The target is a nuclear transport factor 2 family protein from Pseudomonadota, possibly a single domain of it. The site combines strands, helices and loops, with hydrophobic side chains lying beside charged ones. The binder is a nanobody, numbered sequentially along its chain. Every structure and binding change here is a computed prediction, not an observation.

Target sequence: MTSLPQAITEFFDASNRGDAAGMVAAFTPTAVLDDWGRHFEGREGIASWDRTDNTGVQAHIQAVSSKAEGDTVVVTVKVSGNGFNGTGHMHFQLRGDKIARLDIK

Starting nanobody: QVQLVETGGGLVQAGGSLRLSCATSGFISNIFLMGWYRQAPGKERELVASIYTSGIAYYADSVKGRFTISRDNAKNTISLEMNSLKPDDTAVYYCNIRRSPFSSKGNWGQGTQVTVSS

At the outset, the binder's CDR3 reaches the target's Trp36, Phe84 and a largely hydrophobic pocket around Trp49, while CDR1 and CDR2 meet the target's Arg38 and Asp53. Each step edits the working design, the best binder so far.

Step 1. Which direction is binding predicted to move with Ser103→Ala?

Result: Nowhere; it stays about flat, and Ser stays. This CDR3 residue hydrogen-bonds to the target's Trp36 through its backbone, which Ala does equally well, so the hydroxyl seems dispensable here.

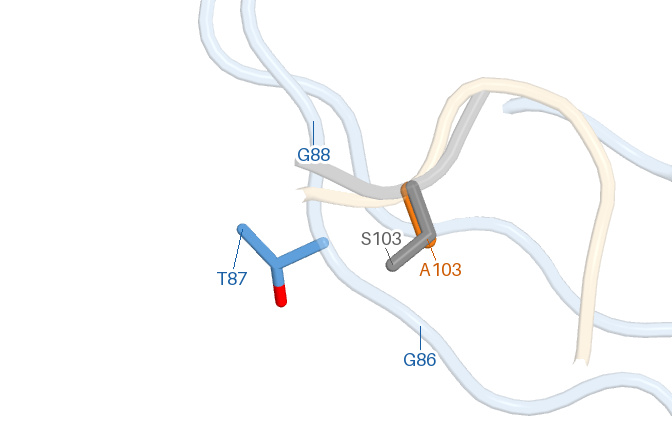
Ser103→Ala beside the target's Gly86, Thr87 and Gly88, with the old side chain gray, the new one orange and target residues blue. Each close-up shows one of several predicted models, with close polar atoms joined by dashes; the discussion ignores those that don't recur across predictions.

Step 2. Is Tyr52→Glu/Pro101→Ala favourable or unfavourable for predicted binding?

Result: Strongly unfavourable, with no reliable pose. In CDR2, Tyr52 hydrogen-bonds to the target's Arg38, Thr52 and Asp53; in CDR3, Pro101 rests against its Val57 and Phe84. Glu may be repelled by Asp53 and Ala may loosen the loop, but their effects cannot be separated.

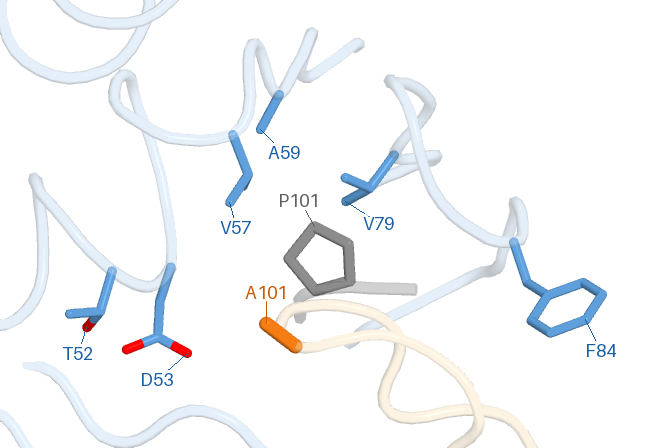
Pro101→Ala with the target's Val57, Val79 and Phe84.

Step 3. Can Phe102→His/Lys105→Arg be expected to benefit engagement of the target?

Result: Yes, and the pair enters the working design. Phe102 of CDR3 fills the pocket lined by the target's Trp49, Ile61, Val79, Met90 and Ile104. His keeps most of that contact and adds hydrogen bonds to the target's Asn54 and the backbone of Asp53. Arg105, like Lys, only grazes the target's Trp36. The new bonds are a plausible cause, though this step isolates neither edit.

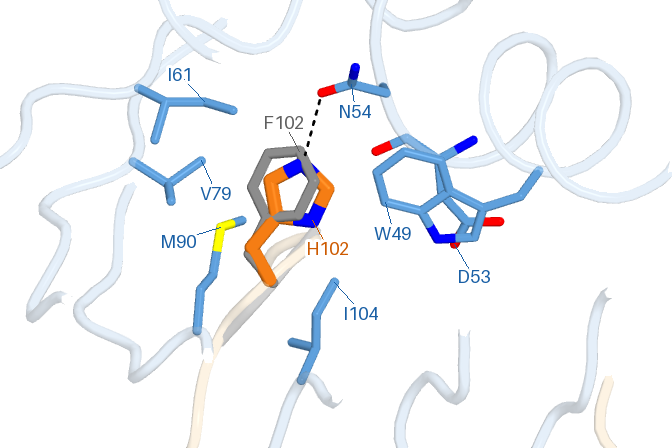
Phe102→His among the target's Trp49, Asp53, Asn54 and Met90.

Step 4. If the Tyr58→Phe/Ser104→Lys variant were built, would it be expected to beat the working design?

Result: Probably not; it falls far short and cannot be placed with confidence. Tyr58 in CDR2 hydrogen-bonds to the backbone of the target's His39, and Ser104 in CDR3 to that of its Thr87. Both edits remove a hydroxyl, and either could be responsible.

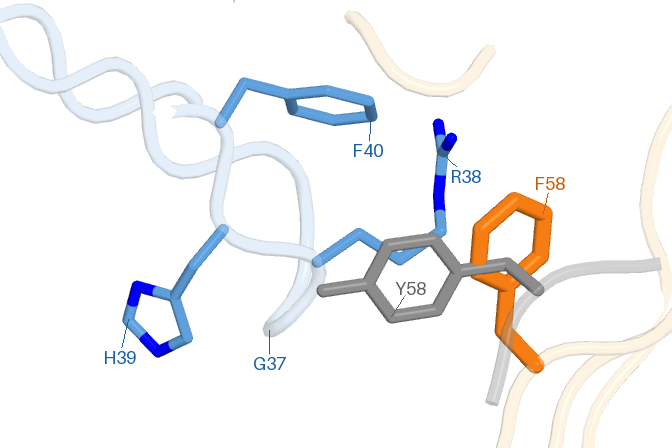
Tyr58→Phe near the target's Arg38, His39 and Phe40.

Step 5. Which way does Arg98→Trp move computed binding?

Result: Sharply downward, leaving the pose uncertain. Arg98 in CDR3 forms a salt bridge with the target's Asp35 and lies against its Trp36. A bulky, neutral indole cannot replace that charge pairing, which probably explains the loss.

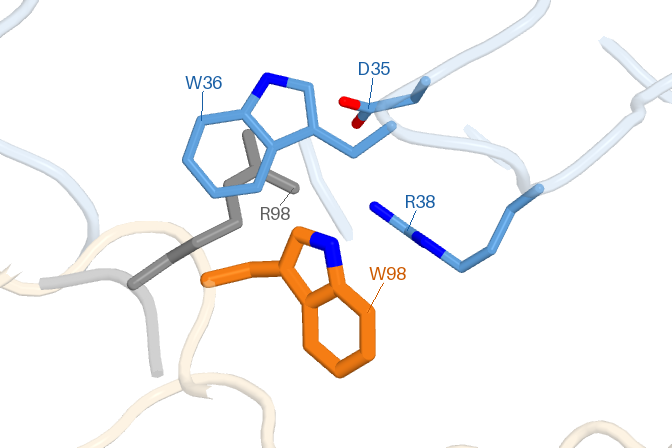
Arg98→Trp with the target's Asp35, Trp36 and Arg38.

Step 6. Does the model rate Arg98→Glu as favourable or unfavourable?

Result: Very unfavourable, again without a dependable pose. The binder's Arg98 sits near the target's like-charged Arg38, which an acid might suit, but Glu would also face the target's Asp35. Both replacements suggest that the salt bridge matters more than the nearby repulsion.

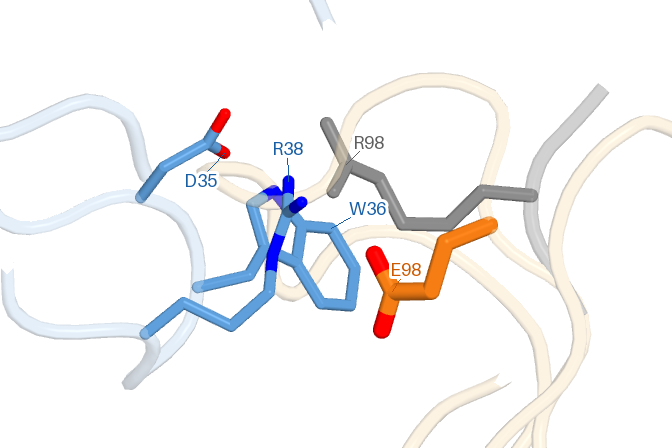
Arg98→Glu, overlaid on the earlier pose, with the target's Asp35, Trp36 and Arg38.

Step 7. Is Ser104→Lys alone predicted to be beneficial?

Result: No, it is highly detrimental. Ser104 bonds to the backbone of the target's Thr87, whereas Lys finds no lasting partner. The pose shifts, and the binder's framework Tyr37 loses its hydrogen bond to the target's Trp36. A long, charged side chain apparently does not fit this close approach, and it could by itself account for step 4.

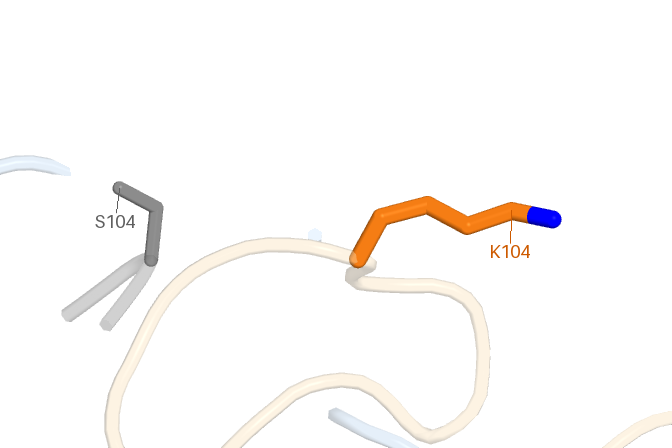
Ser104→Lys, with the old binder overlaid on the new pose and no target residue near enough to draw.

Step 8. Would a Ser100→Asp/Arg105→Leu variant be expected to outdo the working design?

Result: Probably not; it falls short. In CDR3, position 100 trades the target's Phe84 for its Val79 and Ser80, while Leu105 settles against its Trp36. Elsewhere, the binder's Pro101 leaves Phe84 and its Tyr37 loses the bond to Trp36. Those losses seem to outweigh the new contacts, though neither edit can be singled out.

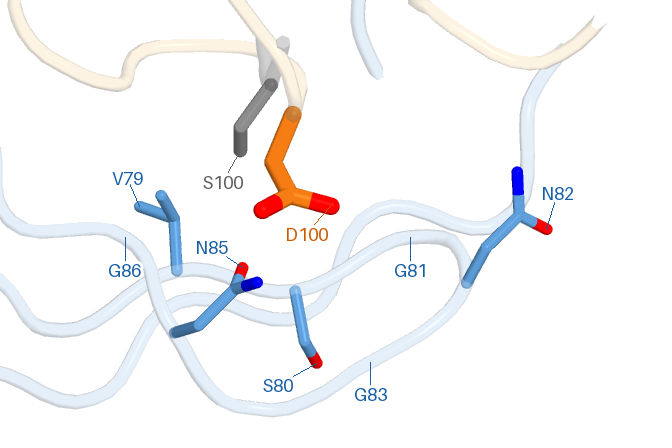
Ser100→Asp near the target's Val79, Ser80 and Asn85.

Step 9. Where does predicted binding go with Tyr58→Val?

Result: Steeply downward, with no trustworthy pose. The binder's Tyr58 lays its ring against the target's Arg38 and Phe40 and bonds to the His39 backbone. Short, branched Val is unlikely to supply either interaction.

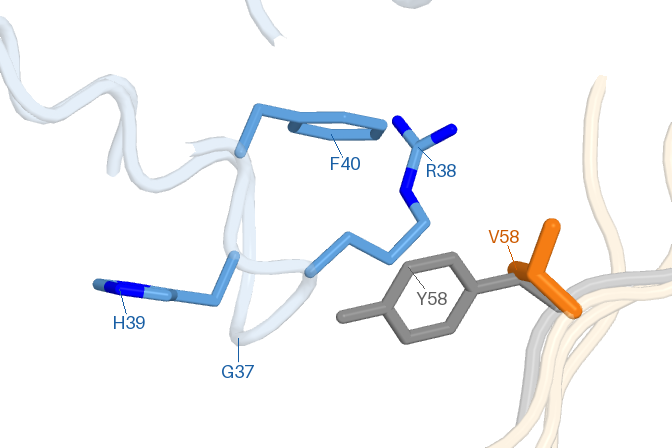
Tyr58→Val, overlaid on the earlier pose, with the target's Arg38, His39 and Phe40.

Step 10. Is Ser50→Leu/Tyr58→Phe modelled as favourable or unfavourable?

Result: Unfavourable. In CDR2, Leu50 presses against the target's Arg38, which Ser only brushes, but the binder's Leu33 loses its own contact there. Phe58 keeps Arg38 while giving up the target's Phe40 and the His39 bond. Leu may merely displace a neighbour, but its separate effect is unknown.

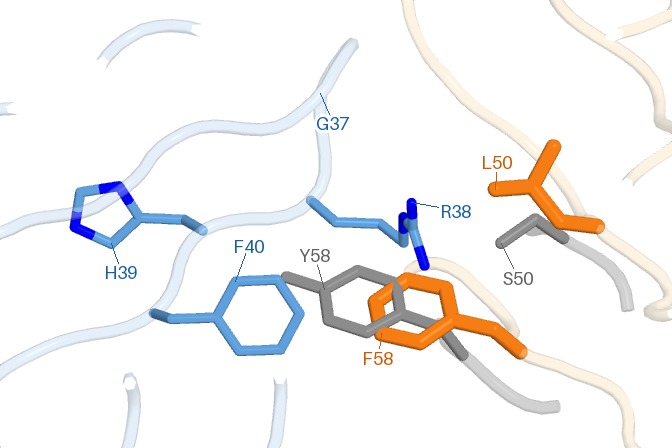
Ser50→Leu/Tyr58→Phe with the target's Arg38, His39 and Phe40.

Step 11. Should we expect Phe32→Asn to help engagement?

Result: No, it is severely detrimental, and no convincing pose emerges. Phe32 in CDR1 covers the target's Asp53 and Val57. Small, polar Asn presumably cannot provide the same broad surface against that helix.

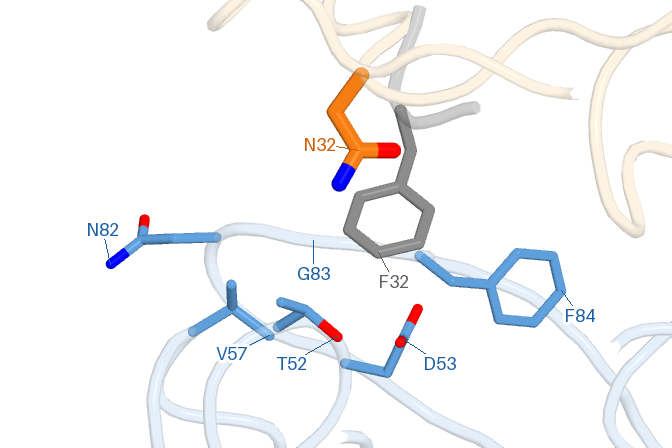
Phe32→Asn near the target's Asp53, Val57 and Phe84.

Step 12. Would a variant with His102→Phe be predicted to beat the working design?

Result: Probably not; it comes out behind. Phe touches the same pocket residues but cannot hydrogen-bond to the target's Asp53 backbone or Asn54. This reversal isolates position 102 and supports crediting His in step 3: the pocket seems to prefer a ring that also satisfies its polar rim.

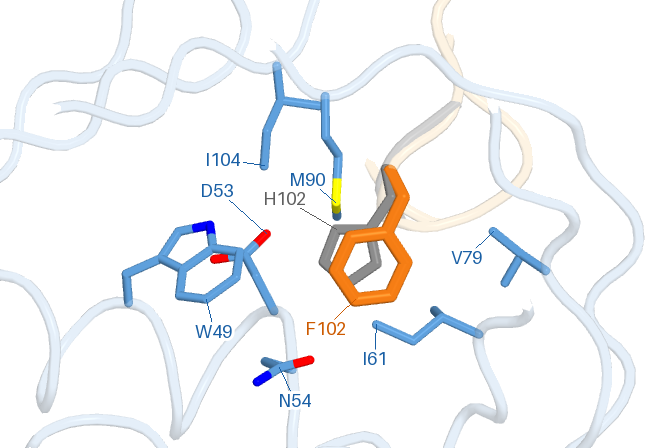
His102→Phe among the target's Trp49, Asp53, Asn54 and Met90.

Step 13. In which direction does Leu33→Tyr/Tyr52→Asp take predicted binding?

Result: Far downward, with the placement unresolved. Leu33 in CDR1 leans on the target's Arg38, where Tyr might crowd it. Asp52 lacks the reach of Tyr and brings negative charge toward the target's Asp53. This echoes step 2, but both times a second edit clouds the cause.

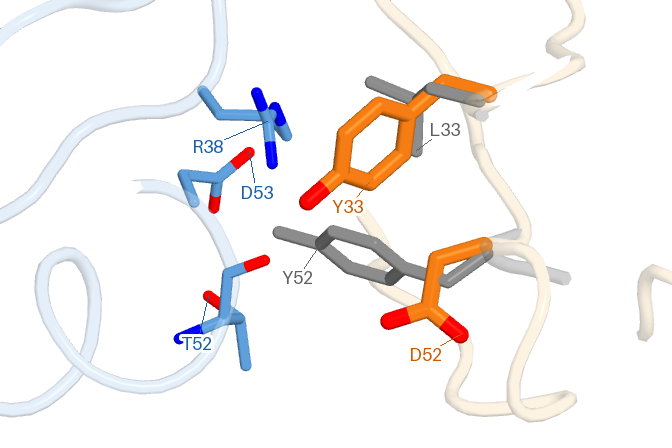
Leu33→Tyr/Tyr52→Asp, overlaid on the earlier pose, with the target's Arg38, Thr52 and Asp53.

Step 14. Is Arg105→Asp favourable or unfavourable for computed binding?

Result: Favourable, and Asp joins the working design. Arg only skims the target's Trp36 and Asp makes no steady contact, so direct interactions do not explain the gain. The effect may be indirect: the binder's Ser100 gains a hydrogen bond to the target's Asn85 backbone, and its Phe32 and Pro101 reach the target's Phe84 and Val79, respectively.

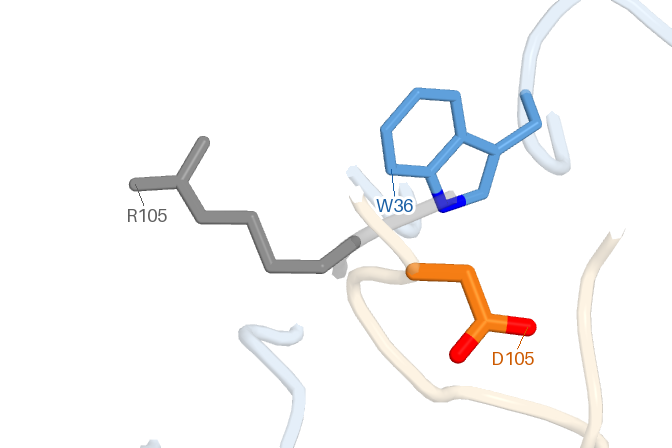
Arg105→Asp beside the target's Trp36.

Step 15. Can Ser29→Phe be regarded as a predicted benefit?

Result: No, it is inconsequential, and Ser is retained. Neither side chain at this CDR1 position holds a contact with the target, so the added ring seems to have nothing to work against.

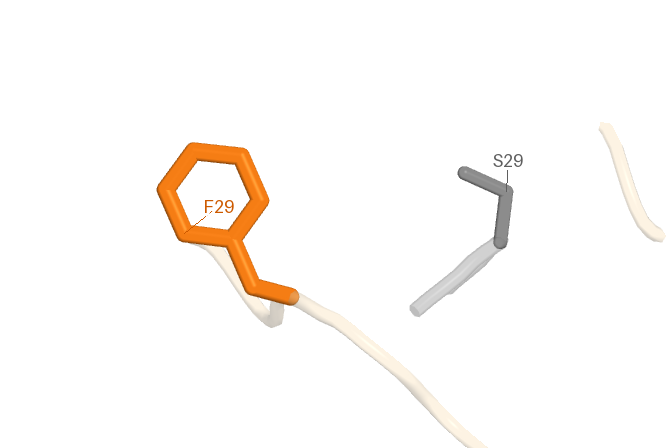
Ser29→Phe, with the old binder overlaid on the new pose and no target residue within drawing range.

Step 16. If built, would the Ser54→Asp variant be expected to surpass the working design?

Result: Probably not; they are about even, so Ser remains. This CDR2 position has no lasting target contact before or after, which probably explains why the charge is tolerated.

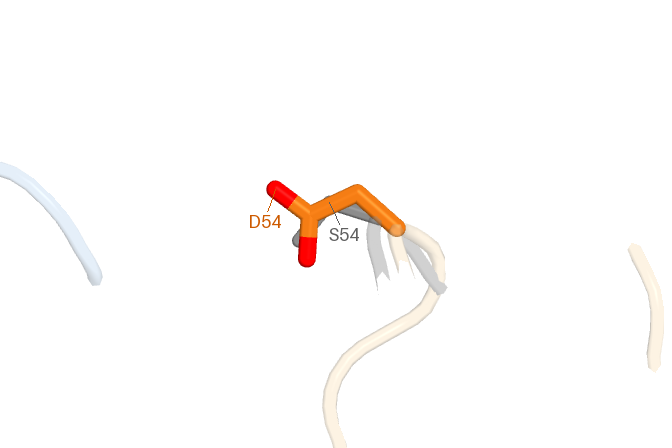
Ser54→Asp, with no target residue close enough to show.

Step 17. How does modelled binding respond to Tyr58→Phe alone?

Result: It moves downward. The binder's ring still meets the target's Arg38, but the hydrogen bond to its His39 backbone disappears. The hydroxyl therefore appears to matter, and the steeper drop with Val suggests that the ring contributes too.

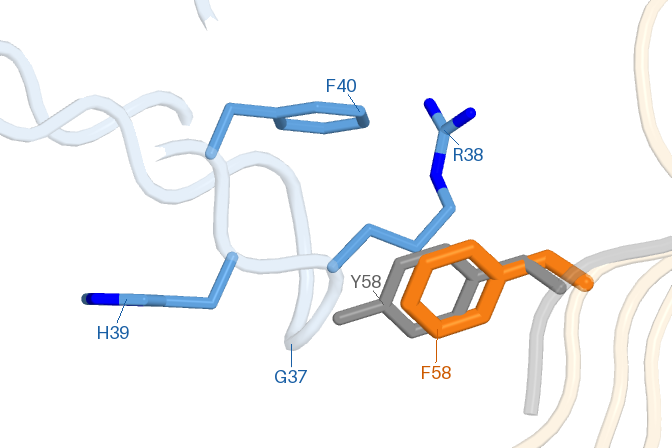
Tyr58→Phe alongside the target's Gly37, Arg38 and His39.

Step 18. Is Ser100→Asp alone predicted to be favourable or unfavourable?

Result: Strongly unfavourable. Ser100 touches the target's Phe84 and bonds to its Asn85 backbone; Asp does neither. The pose shifts, and the binder's His102 loses the target's Trp49 and Asn54. As in step 8, Asp leaves Phe84, suggesting that a carboxylate suits this spot poorly.

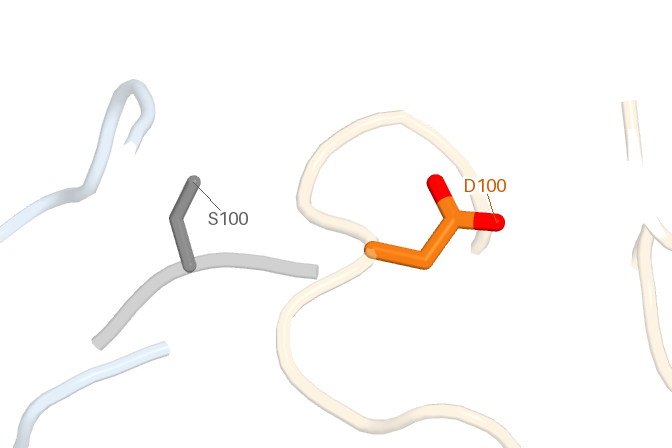
Ser100→Asp, with the old binder overlaid on the new pose and no target residue near enough to appear.

Step 19. Is Gly106→Ala expected to benefit engagement?

Result: Yes, it is beneficial and is kept. Gly at this CDR3 position makes no steady contact, whereas the Ala methyl rests on the target's Trp36. The binder's Ser103 and Ser104 also gain hydrogen bonds to the backbones of the target's Thr87 and His89, respectively. Ala may both add hydrophobic contact and steady the loop.

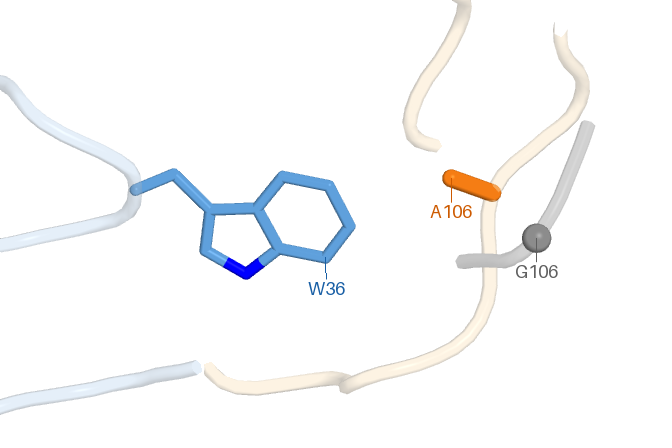
Gly106→Ala beside the target's Trp36.

The best design overall carries Phe102→His/Lys105→Asp/Gly106→Ala. It is predicted to bind far better than the starting nanobody, with a confidently modelled interface.

Final sequence: QVQLVETGGGLVQAGGSLRLSCATSGFISNIFLMGWYRQAPGKERELVASIYTSGIAYYADSVKGRFTISRDNAKNTISLEMNSLKPDDTAVYYCNIRRSPHSSDANWGQGTQVTVSS

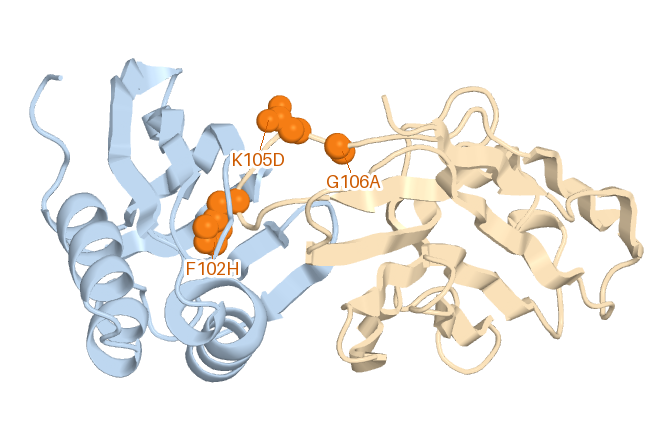
The whole final complex, with the target pale blue, the binder pale orange and side chains that differ from the start as orange spheres.

What does this target want from a binder? The predictions favour a CDR3 with His102 in the target's Trp49 pocket, bonding to its polar rim, and Arg98 paired with the target's Asp35. They favour small hydroxyl side chains at binder positions 100 and 104, Ala106 against the target's Trp36, and Asp over Arg at binder position 105, for less clear reasons.

Outside CDR3, they favour aromatics: the binder's Phe32 against the target's Asp53, and Tyr58 with both ring and hydroxyl along the target's Arg38 and His39. The binder's Tyr52 looks worth keeping too, though it is never edited alone. Binder positions 29, 54 and 103 tolerate the edits tried. The predictions argue against removing the charge at 98, placing Asp at 100 or Lys at 104, and shrinking the aromatics at 32 and 58.